A nanobody against a carboxypeptidase regulatory-like domain

A lone phenylalanine, the only aromatic residue at the site, sat among polar strand residues and beside a serine-rich loop. The target was a carboxypeptidase regulatory-like domain-containing protein from an Acidobacteriota bacterium, possibly just one domain of it, and the binder was a 118-residue nanobody. All structures and outcomes here came from computation, and none from experiment.

Target sequence: MWNRRRLLACLLLGSSSLWAKKKKKKAAKDENLGLLTGTVFQSSGFSLPGAKVTATAEDDPKVKFETISDGRGEFSFRAPAGAEPGSARRYKVRAEAKGFQPGEKSADVYLAQRTNMNLLLSPEKAQ

Starting nanobody: QVQLQESGGGLVQAGGSLRLSCAASGTIPSNAVSGWYRQAPGKEREFVATIDDDGEAFYADSVKGRFTISRDNAKNTVYLQMNSLKPEDTAVYYCAVMEGGGRRPDYWGQGTQVTVSS

Modelled complex:
Amino acid sequence: MWNRRRLLACLLLGSSSLWAKKKKKKAAKDENLGLLTGTVFQSSGFSLPGAKVTATAEDDPKVKFETISDGRGEFSFRAPAGAEPGSARRYKVRAEAKGFQPGEKSADVYLAQRTNMNLLLSPEKAQ
Amino acid sequence: QVQLQESGGGLVQAGGSLRLSCAASGTIPSNAVSGWYRQAPGKEREFVATIDDDGEAFYADSVKGRFTISRDNAKNTVYLQMNSLKPEDTAVYYCAVMEGGGRRPDYWGQGTQVTVSS
Repeated sequence: MWNRRRLLACLLLGSSSLWAKKKKKKAAKDENLGLLTGTVFQSSGFSLPGAKVTATAEDDPKVKFETISDGRGEFSFRAPAGAEPGSARRYKVRAEAKGFQPGEKSADVYLAQRTNMNLLLSPEKAQ
Repeated sequence: QVQLQESGGGLVQAGGSLRLSCAASGTIPSNAVSGWYRQAPGKEREFVATIDDDGEAFYADSVKGRFTISRDNAKNTVYLQMNSLKPEDTAVYYCAVMEGGGRRPDYWGQGTQVTVSS
């Protein structure tokens, strides 16, 4: 009788400690991302679907994301943010489309925040 | 609700100048793309100039070097300086604002008439 009560108490205490460690580790990992969104436009102000959009971290070229602008010209990335609250990680964002000159801007990505930006592409000189 | 109102249109002789203004009522995001468009009688509405959220300007070839778009975010106002005006610049001029990725601008003004006489 005495051993079963002591075993249950030990298991409950051990479970609480393990749960706290998992929660801490998960919270730290989940706080590393920000959302980088935007729209690719033609220089005329109409949206530009099908553009290739590349985001490259300025501090590490191996941190790179690529997508295609959707039917509304929109794009999004979930990207590593600045390491500390309130700090940014800067990305060079480039858009390319057939018939257009490439466009490029920098954007700052903050932890657990949405950064919105726009890219306007001029037609290639065949007009 | 945002409303756009153009002003500064009128009658001017060829070679003259006009400055159009587009004032916004309500809140427009500081990162919005703004533009000027025009429509002459019997023609489709055409692009004139846009200004992006970083202040970079883009122009139709027909107006490059003569027209300048600018923005004053503190006044919620976009300007179009039109110099060396030609009779073919005669049109109703509209301002527009693009907030997001849509097929059309989110907001349009009522338009202001510009008439350039020979």

Numbering runs sequentially along each chain, without an antibody scheme. At the start, the binder's V33 and M98 lay against that phenylalanine, F41, while its Y37, F47, T50 and F58 met the target's S43–S44 loop. The CDR2 aspartates D52, D53 and D54 formed salt bridges with target K105. Each variant was built on, and compared with, the best design so far, called the working design.

1. E56→R in CDR2 was predicted to diminish binding sharply. The glutamate had made no persistent contact with the target, yet with arginine the complex could not be modelled with confidence. Reversing a charge near the aspartates that held target K105 may have weakened their attraction, but the contacts did not explain the result.

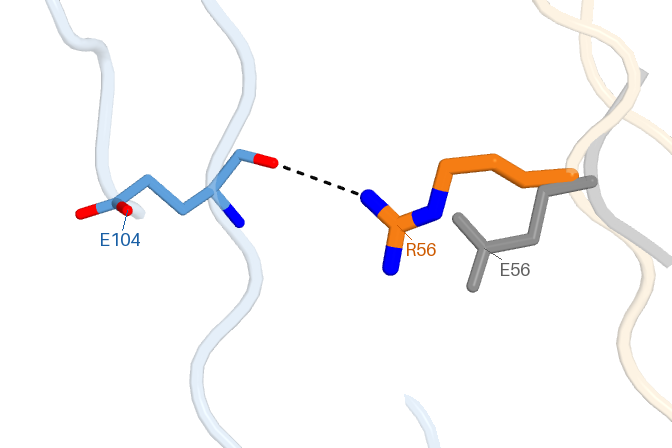
E56→R near target E104, with the old side chain in gray, the new one in orange and the target in blue. Each close-up shows one of several predicted models, with close polar atoms joined by dashes; the text counts only contacts that most of the models share.

2. With T50→N, also in CDR2, predicted binding was greatly reduced. The threonine had hydrogen-bonded to the backbone of target S43 and rested against S44, whereas the variant had no reliable binding geometry. Asparagine is polar too, but its longer reach probably fitted this loop less well than a compact hydroxyl and methyl.

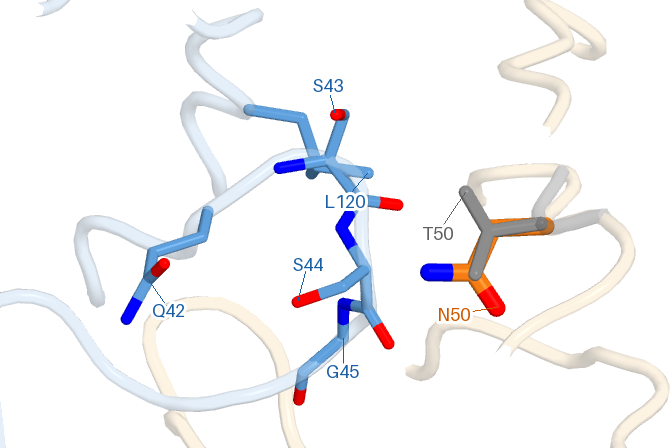
T50→N beside target Q42, S43, S44, G45 and L120, with the variant superimposed on the earlier pose.

3. N31→Y/G102→N, in CDR1 and CDR3 respectively, was expected to enhance affinity. Position 31 kept its backbone hydrogen bond to target N118, and the new ring lay against N116. Position 102 exchanged a backbone bond to target S47 for a hydrogen bond to R72. Some packing by the binder's V33, T50 and D52 was lost. This comparison could not divide the credit between the substitutions, and both entered the working design.

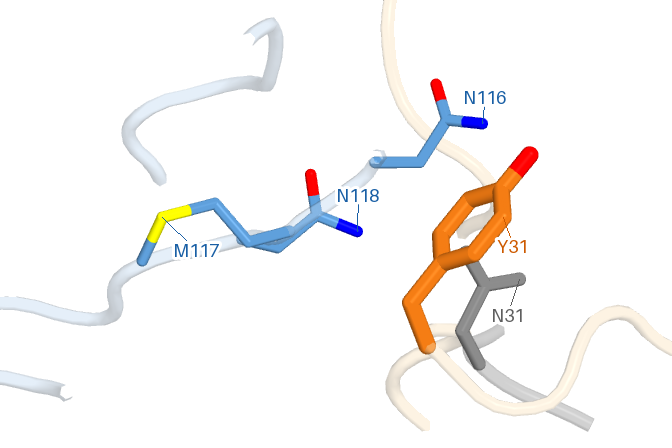
N31→Y alongside target N116, M117 and N118.

4. The predicted effect of R103→Y in CDR3 was strongly negative. The arginine had paired its backbone with that of target S47 and hydrogen-bonded to the backbone of G71; with tyrosine, no trustworthy pose emerged. At this stage the loop may have relied on the long, flexible side chain as a tether, which a stiff ring could not replace.

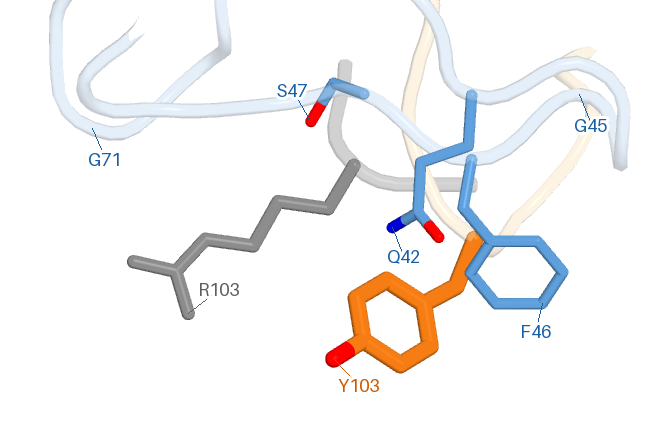
R103→Y near target Q42, G45, F46, S47 and G71, with the variant superimposed on the earlier pose.

5. Predicted binding was improved by P105→S, further along CDR3. The proline had only grazed target G45 and the serine made no lasting contact, so the gains lay elsewhere. The backbones of the binder's E99 and G101 now hydrogen-bonded to target N118, and Y31 to N116, while R103 let go of G71. Removing proline's backbone constraint plausibly allowed CDR3 to settle against the target's strands. This variant became the working design.

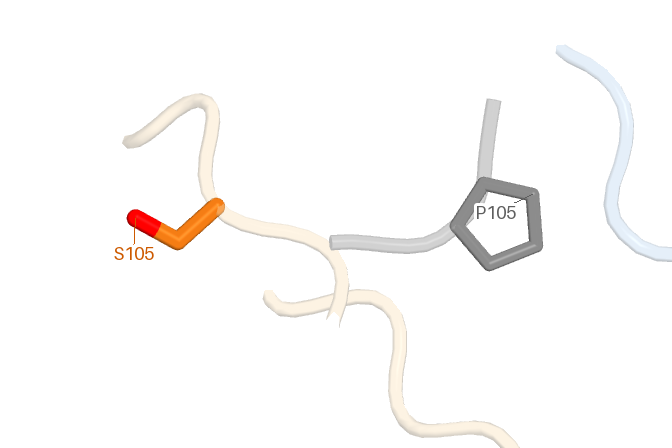
P105→S, with the old binder superimposed on the new pose and no target residue close enough to draw.

6. R103→Y, tried on this new background, was computed to be unfavorable. The arginine no longer had a stable partner, and the tyrosine merely brushed target R72 and E74. However, the binder's Y31 lost its hydrogen bond to N116, and its R104 stopped packing against R72 and E74. The penalty was smaller than before, perhaps because no tether remained to be broken, but the ring still seemed to disturb the loop.

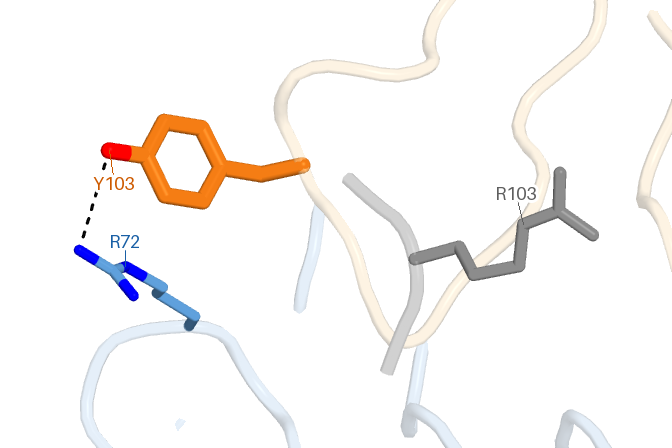
R103→Y near target R72, with the old binder superimposed on the new pose.

7. F58→G in CDR2 was expected to reduce affinity. The phenyl ring had covered target S43 and L120, while glycine left only a faint contact with S43. The binder's V33 also came away from L120, and CDR3 lost contacts with R114 and E74. New packing of Y31 on target M117 and T50 on S43 apparently did not make up for uncovering the leucine.

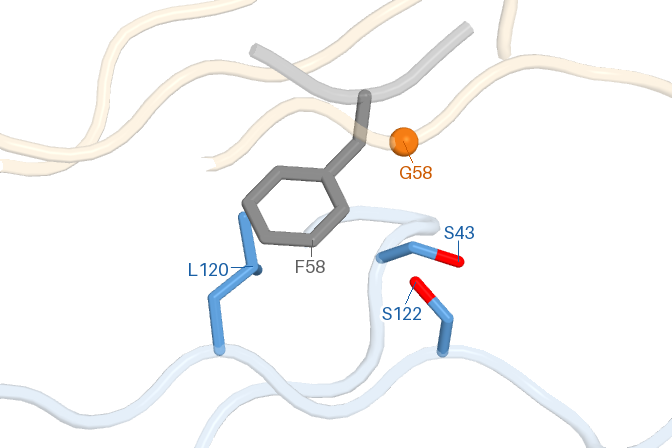
F58→G opposite target S43, L120 and S122.

8. Y31→S in CDR1 had a negative predicted effect. Serine preserved the backbone bond to target N118, but gave up the tyrosine's packing and hydrogen bond at N116. The binder's E99 and G101 released N118 and its M98 left F41, although D53 gained a bond to N118. A hydroxyl on so short a side chain seemed unable to stand in for tyrosine's.

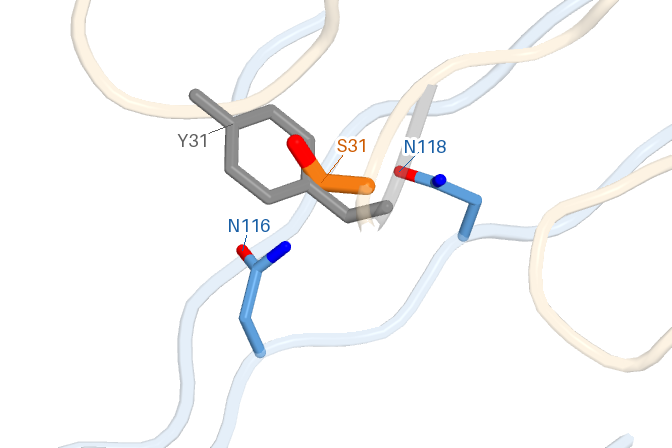
Y31→S near target N116 and N118, with the old binder superimposed on the new pose.

9. For F58→N, predicted binding was severely reduced. Asparagine still lay against target S43 and added a hydrogen bond to S122, but it no longer covered L120, and the CDR3 contacts lost with glycine went again. A polar bond appeared to be a poor exchange for hydrophobic burial, though the contacts left unclear why this fared worse than having no side chain.

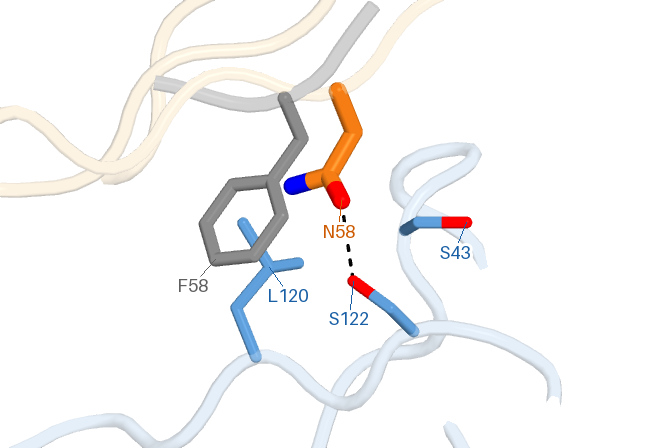
F58→N opposite target S43, L120 and S122.

10. Y31→N, a return to the starting residue, was computed to be highly unfavorable. Of this position's contacts, only the backbone bond to target N118 survived. The binder's E99 and G101 again lost N118, and its N102 traded a bond to R114 for a backbone bond to E74. Because N102 was retained, this variant showed that the tyrosine mattered in its own right, at least in the presence of S105.

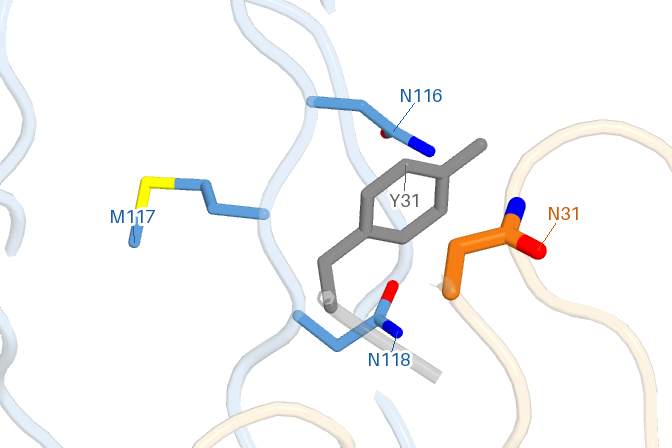
Y31→N alongside target N116, M117 and N118.

11. Y31→F was predicted to diminish binding. Without the hydroxyl, the residue held no consistent contact with the target, losing N116 and even the backbone bond to N118. The binder's D53 picked up N118, but CDR3 lost its bonds to N118 and R114. A ring alone was evidently insufficient, which suggested that the hydroxyl helped to seat it on this polar surface.

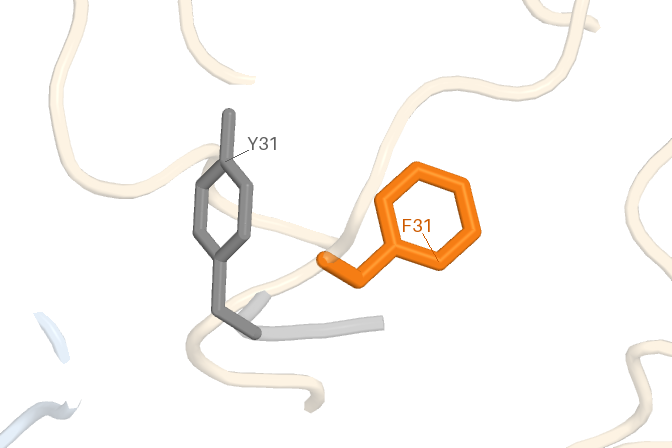
Y31→F, with the old binder superimposed on the new pose and no target residue close enough to draw.

12. With Y31→H, the predicted effect was negative. Histidine came close to mimicking tyrosine: it rested on target N116, hydrogen-bonded to that residue's backbone and kept the backbone bond to N118. Even so, the CDR3 bonds to N118 and R114 disappeared. The shorter ring may have satisfied its own partners in a geometry that no longer supported the neighboring loop.

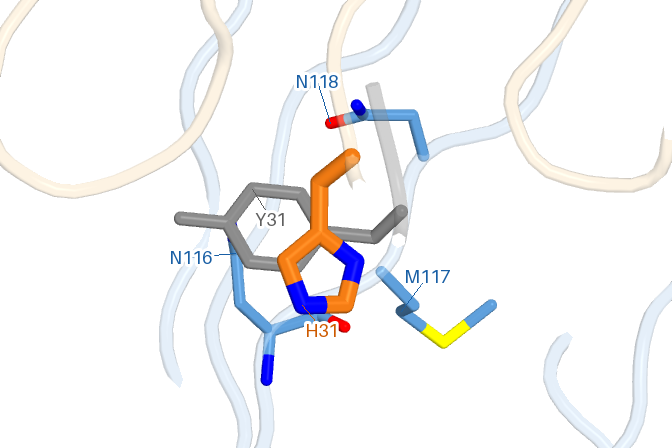
Y31→H alongside target N116, M117 and N118.

13. Y31→G was expected to reduce affinity substantially. The backbone still bonded to target N118, but nothing reached N116, and the binder's R104 stopped packing on E74. As with every replacement of this tyrosine, E99 and G101 lost their hold on N118. That pattern implied that Y31 helped to position CDR3 as well as making its own contacts.

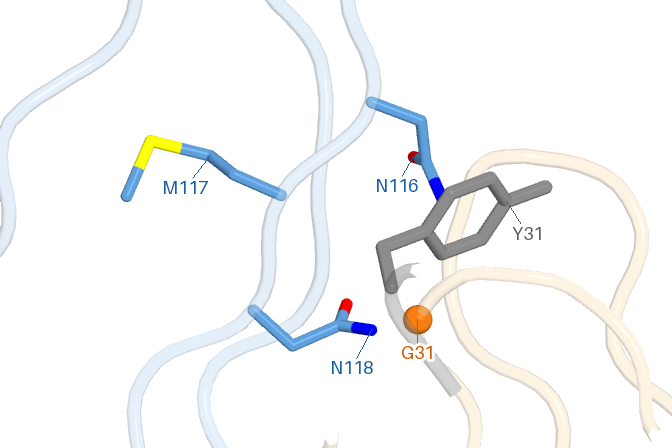
Y31→G alongside target N116, M117 and N118.

14. F58→Y/G101→S, spanning CDR2 and CDR3, was computed to be unfavorable. Tyrosine covered target S43 and L120 as phenylalanine had. Serine kept glycine's backbone bond to T39 but lost the one to N118, and the bonds from the binder's Y31 to N116 and N102 to R114 also went. These changes pointed toward position 101, but neither substitution was tested alone, so the blame remained uncertain.

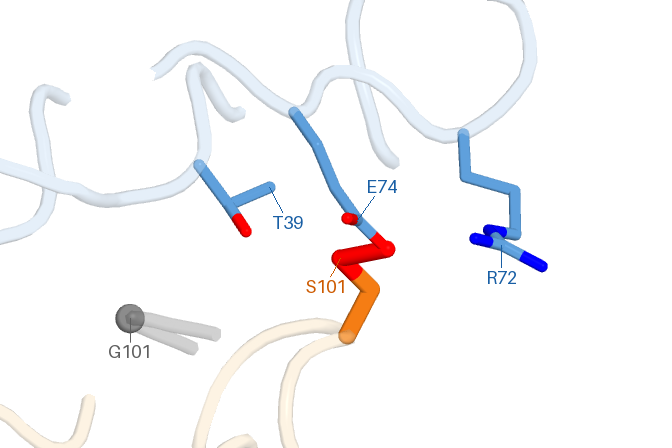
G101→S near target T39, R72 and E74, with the old binder superimposed on the new pose.

15. The predicted effect of F58→V was steeply negative. Where the ring had spanned target S43 and L120, valine yielded no dependable model of the complex. Hydrophobicity alone thus seemed inadequate, and the position probably needed the reach and flat face of an aromatic ring.

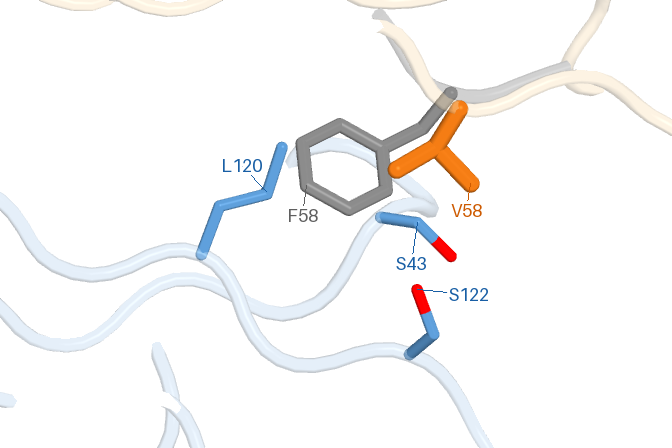
F58→V opposite target S43, L120 and S122.

16. Predicted binding was reduced by G101→R. Glycine's backbone bonds to target T39 and N118 gave way to a side chain that lay against E74 but brought positive charge close to R114. The binder's R104 lost its salt bridge to E74, and Y31 its hydrogen bond to N116. Taken with the serine variant, this suggested that a side chain here hindered the backbone's close approach to the strands.

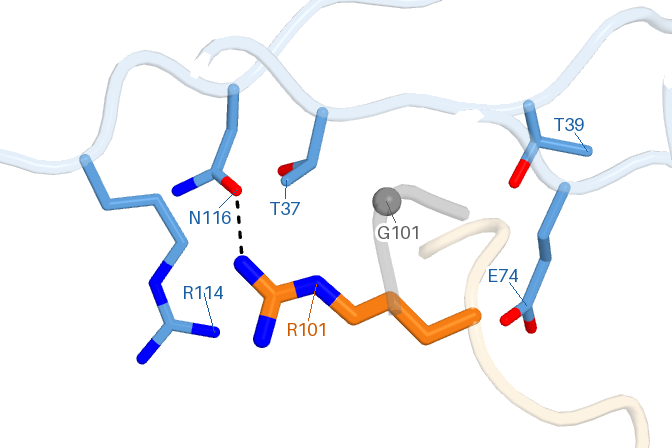
G101→R among target T37, T39, E74, R114 and N116, with the old binder superimposed on the new pose.

17. R104→G in CDR3 was predicted to boost binding. The arginine had packed on target R72 and E74, forming a salt bridge with the glutamate but sitting close to the like charge of R72. Glycine only skimmed R72. The binder's R103 then bonded to E74 through its backbone, and N102 exchanged its bond to R114 for a backbone bond to N116. Relief of repulsion and a more pliable loop probably outweighed the lost salt bridge, and the substitution was kept.

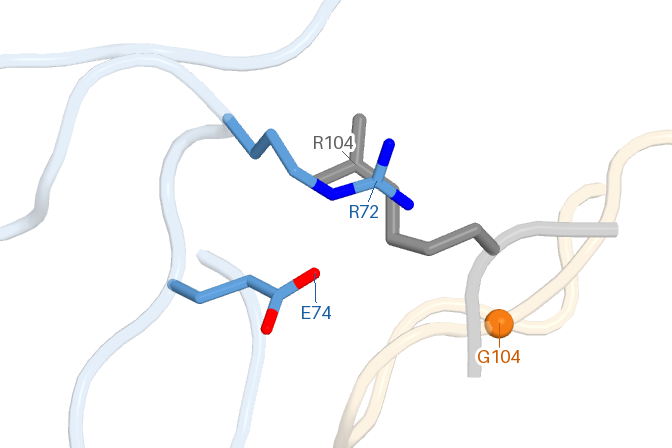
R104→G beside target R72 and E74.

The best design overall was this last variant, carrying N31→Y/G102→N/R104→G/P105→S. Its predicted binding was greatly improved over the start, and its interface was modelled with confidence.

Final nanobody: QVQLQESGGGLVQAGGSLRLSCAASGTIPSYAVSGWYRQAPGKEREFVATIDDDGEAFYADSVKGRFTISRDNAKNTVYLQMNSLKPEDTAVYYCAVMEGGNRGSDYWGQGTQVTVSS

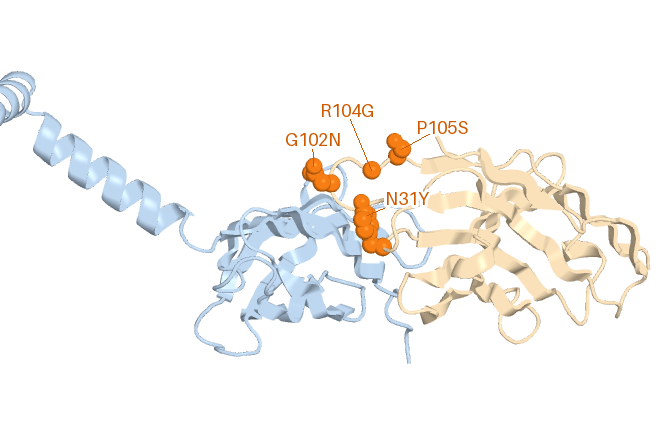
The final complex, with the target in pale blue, the binder in pale orange and side chains that differ from the start as orange spheres.

For this target, the predictions favored a tyrosine at binder position 31, offering both a ring and a hydroxyl to target N116, and an aromatic ring at 58 over target S43 and L120. They preferred the compact T50 to asparagine against the serine loop. The binder's V33 and M98 on target F41, its Y37 and F47 at the serine loop, and its D52 and D53 at target K105 also carried the final interface, although none was varied.

In CDR3, the predictions favored backbone hydrogen bonds to target T39, E74, N116 and N118, with glycine at binder positions 101 and 104 and serine in place of proline at 105. N102 lay against target T37 and R114, but its own contribution was never isolated. The choices computed to be unfavorable were small or non-aromatic residues at binder positions 31 and 58, other rings tried at 31, tyrosine at 103, arginine at 56, and positive charge brought close to the target's R72 or R114.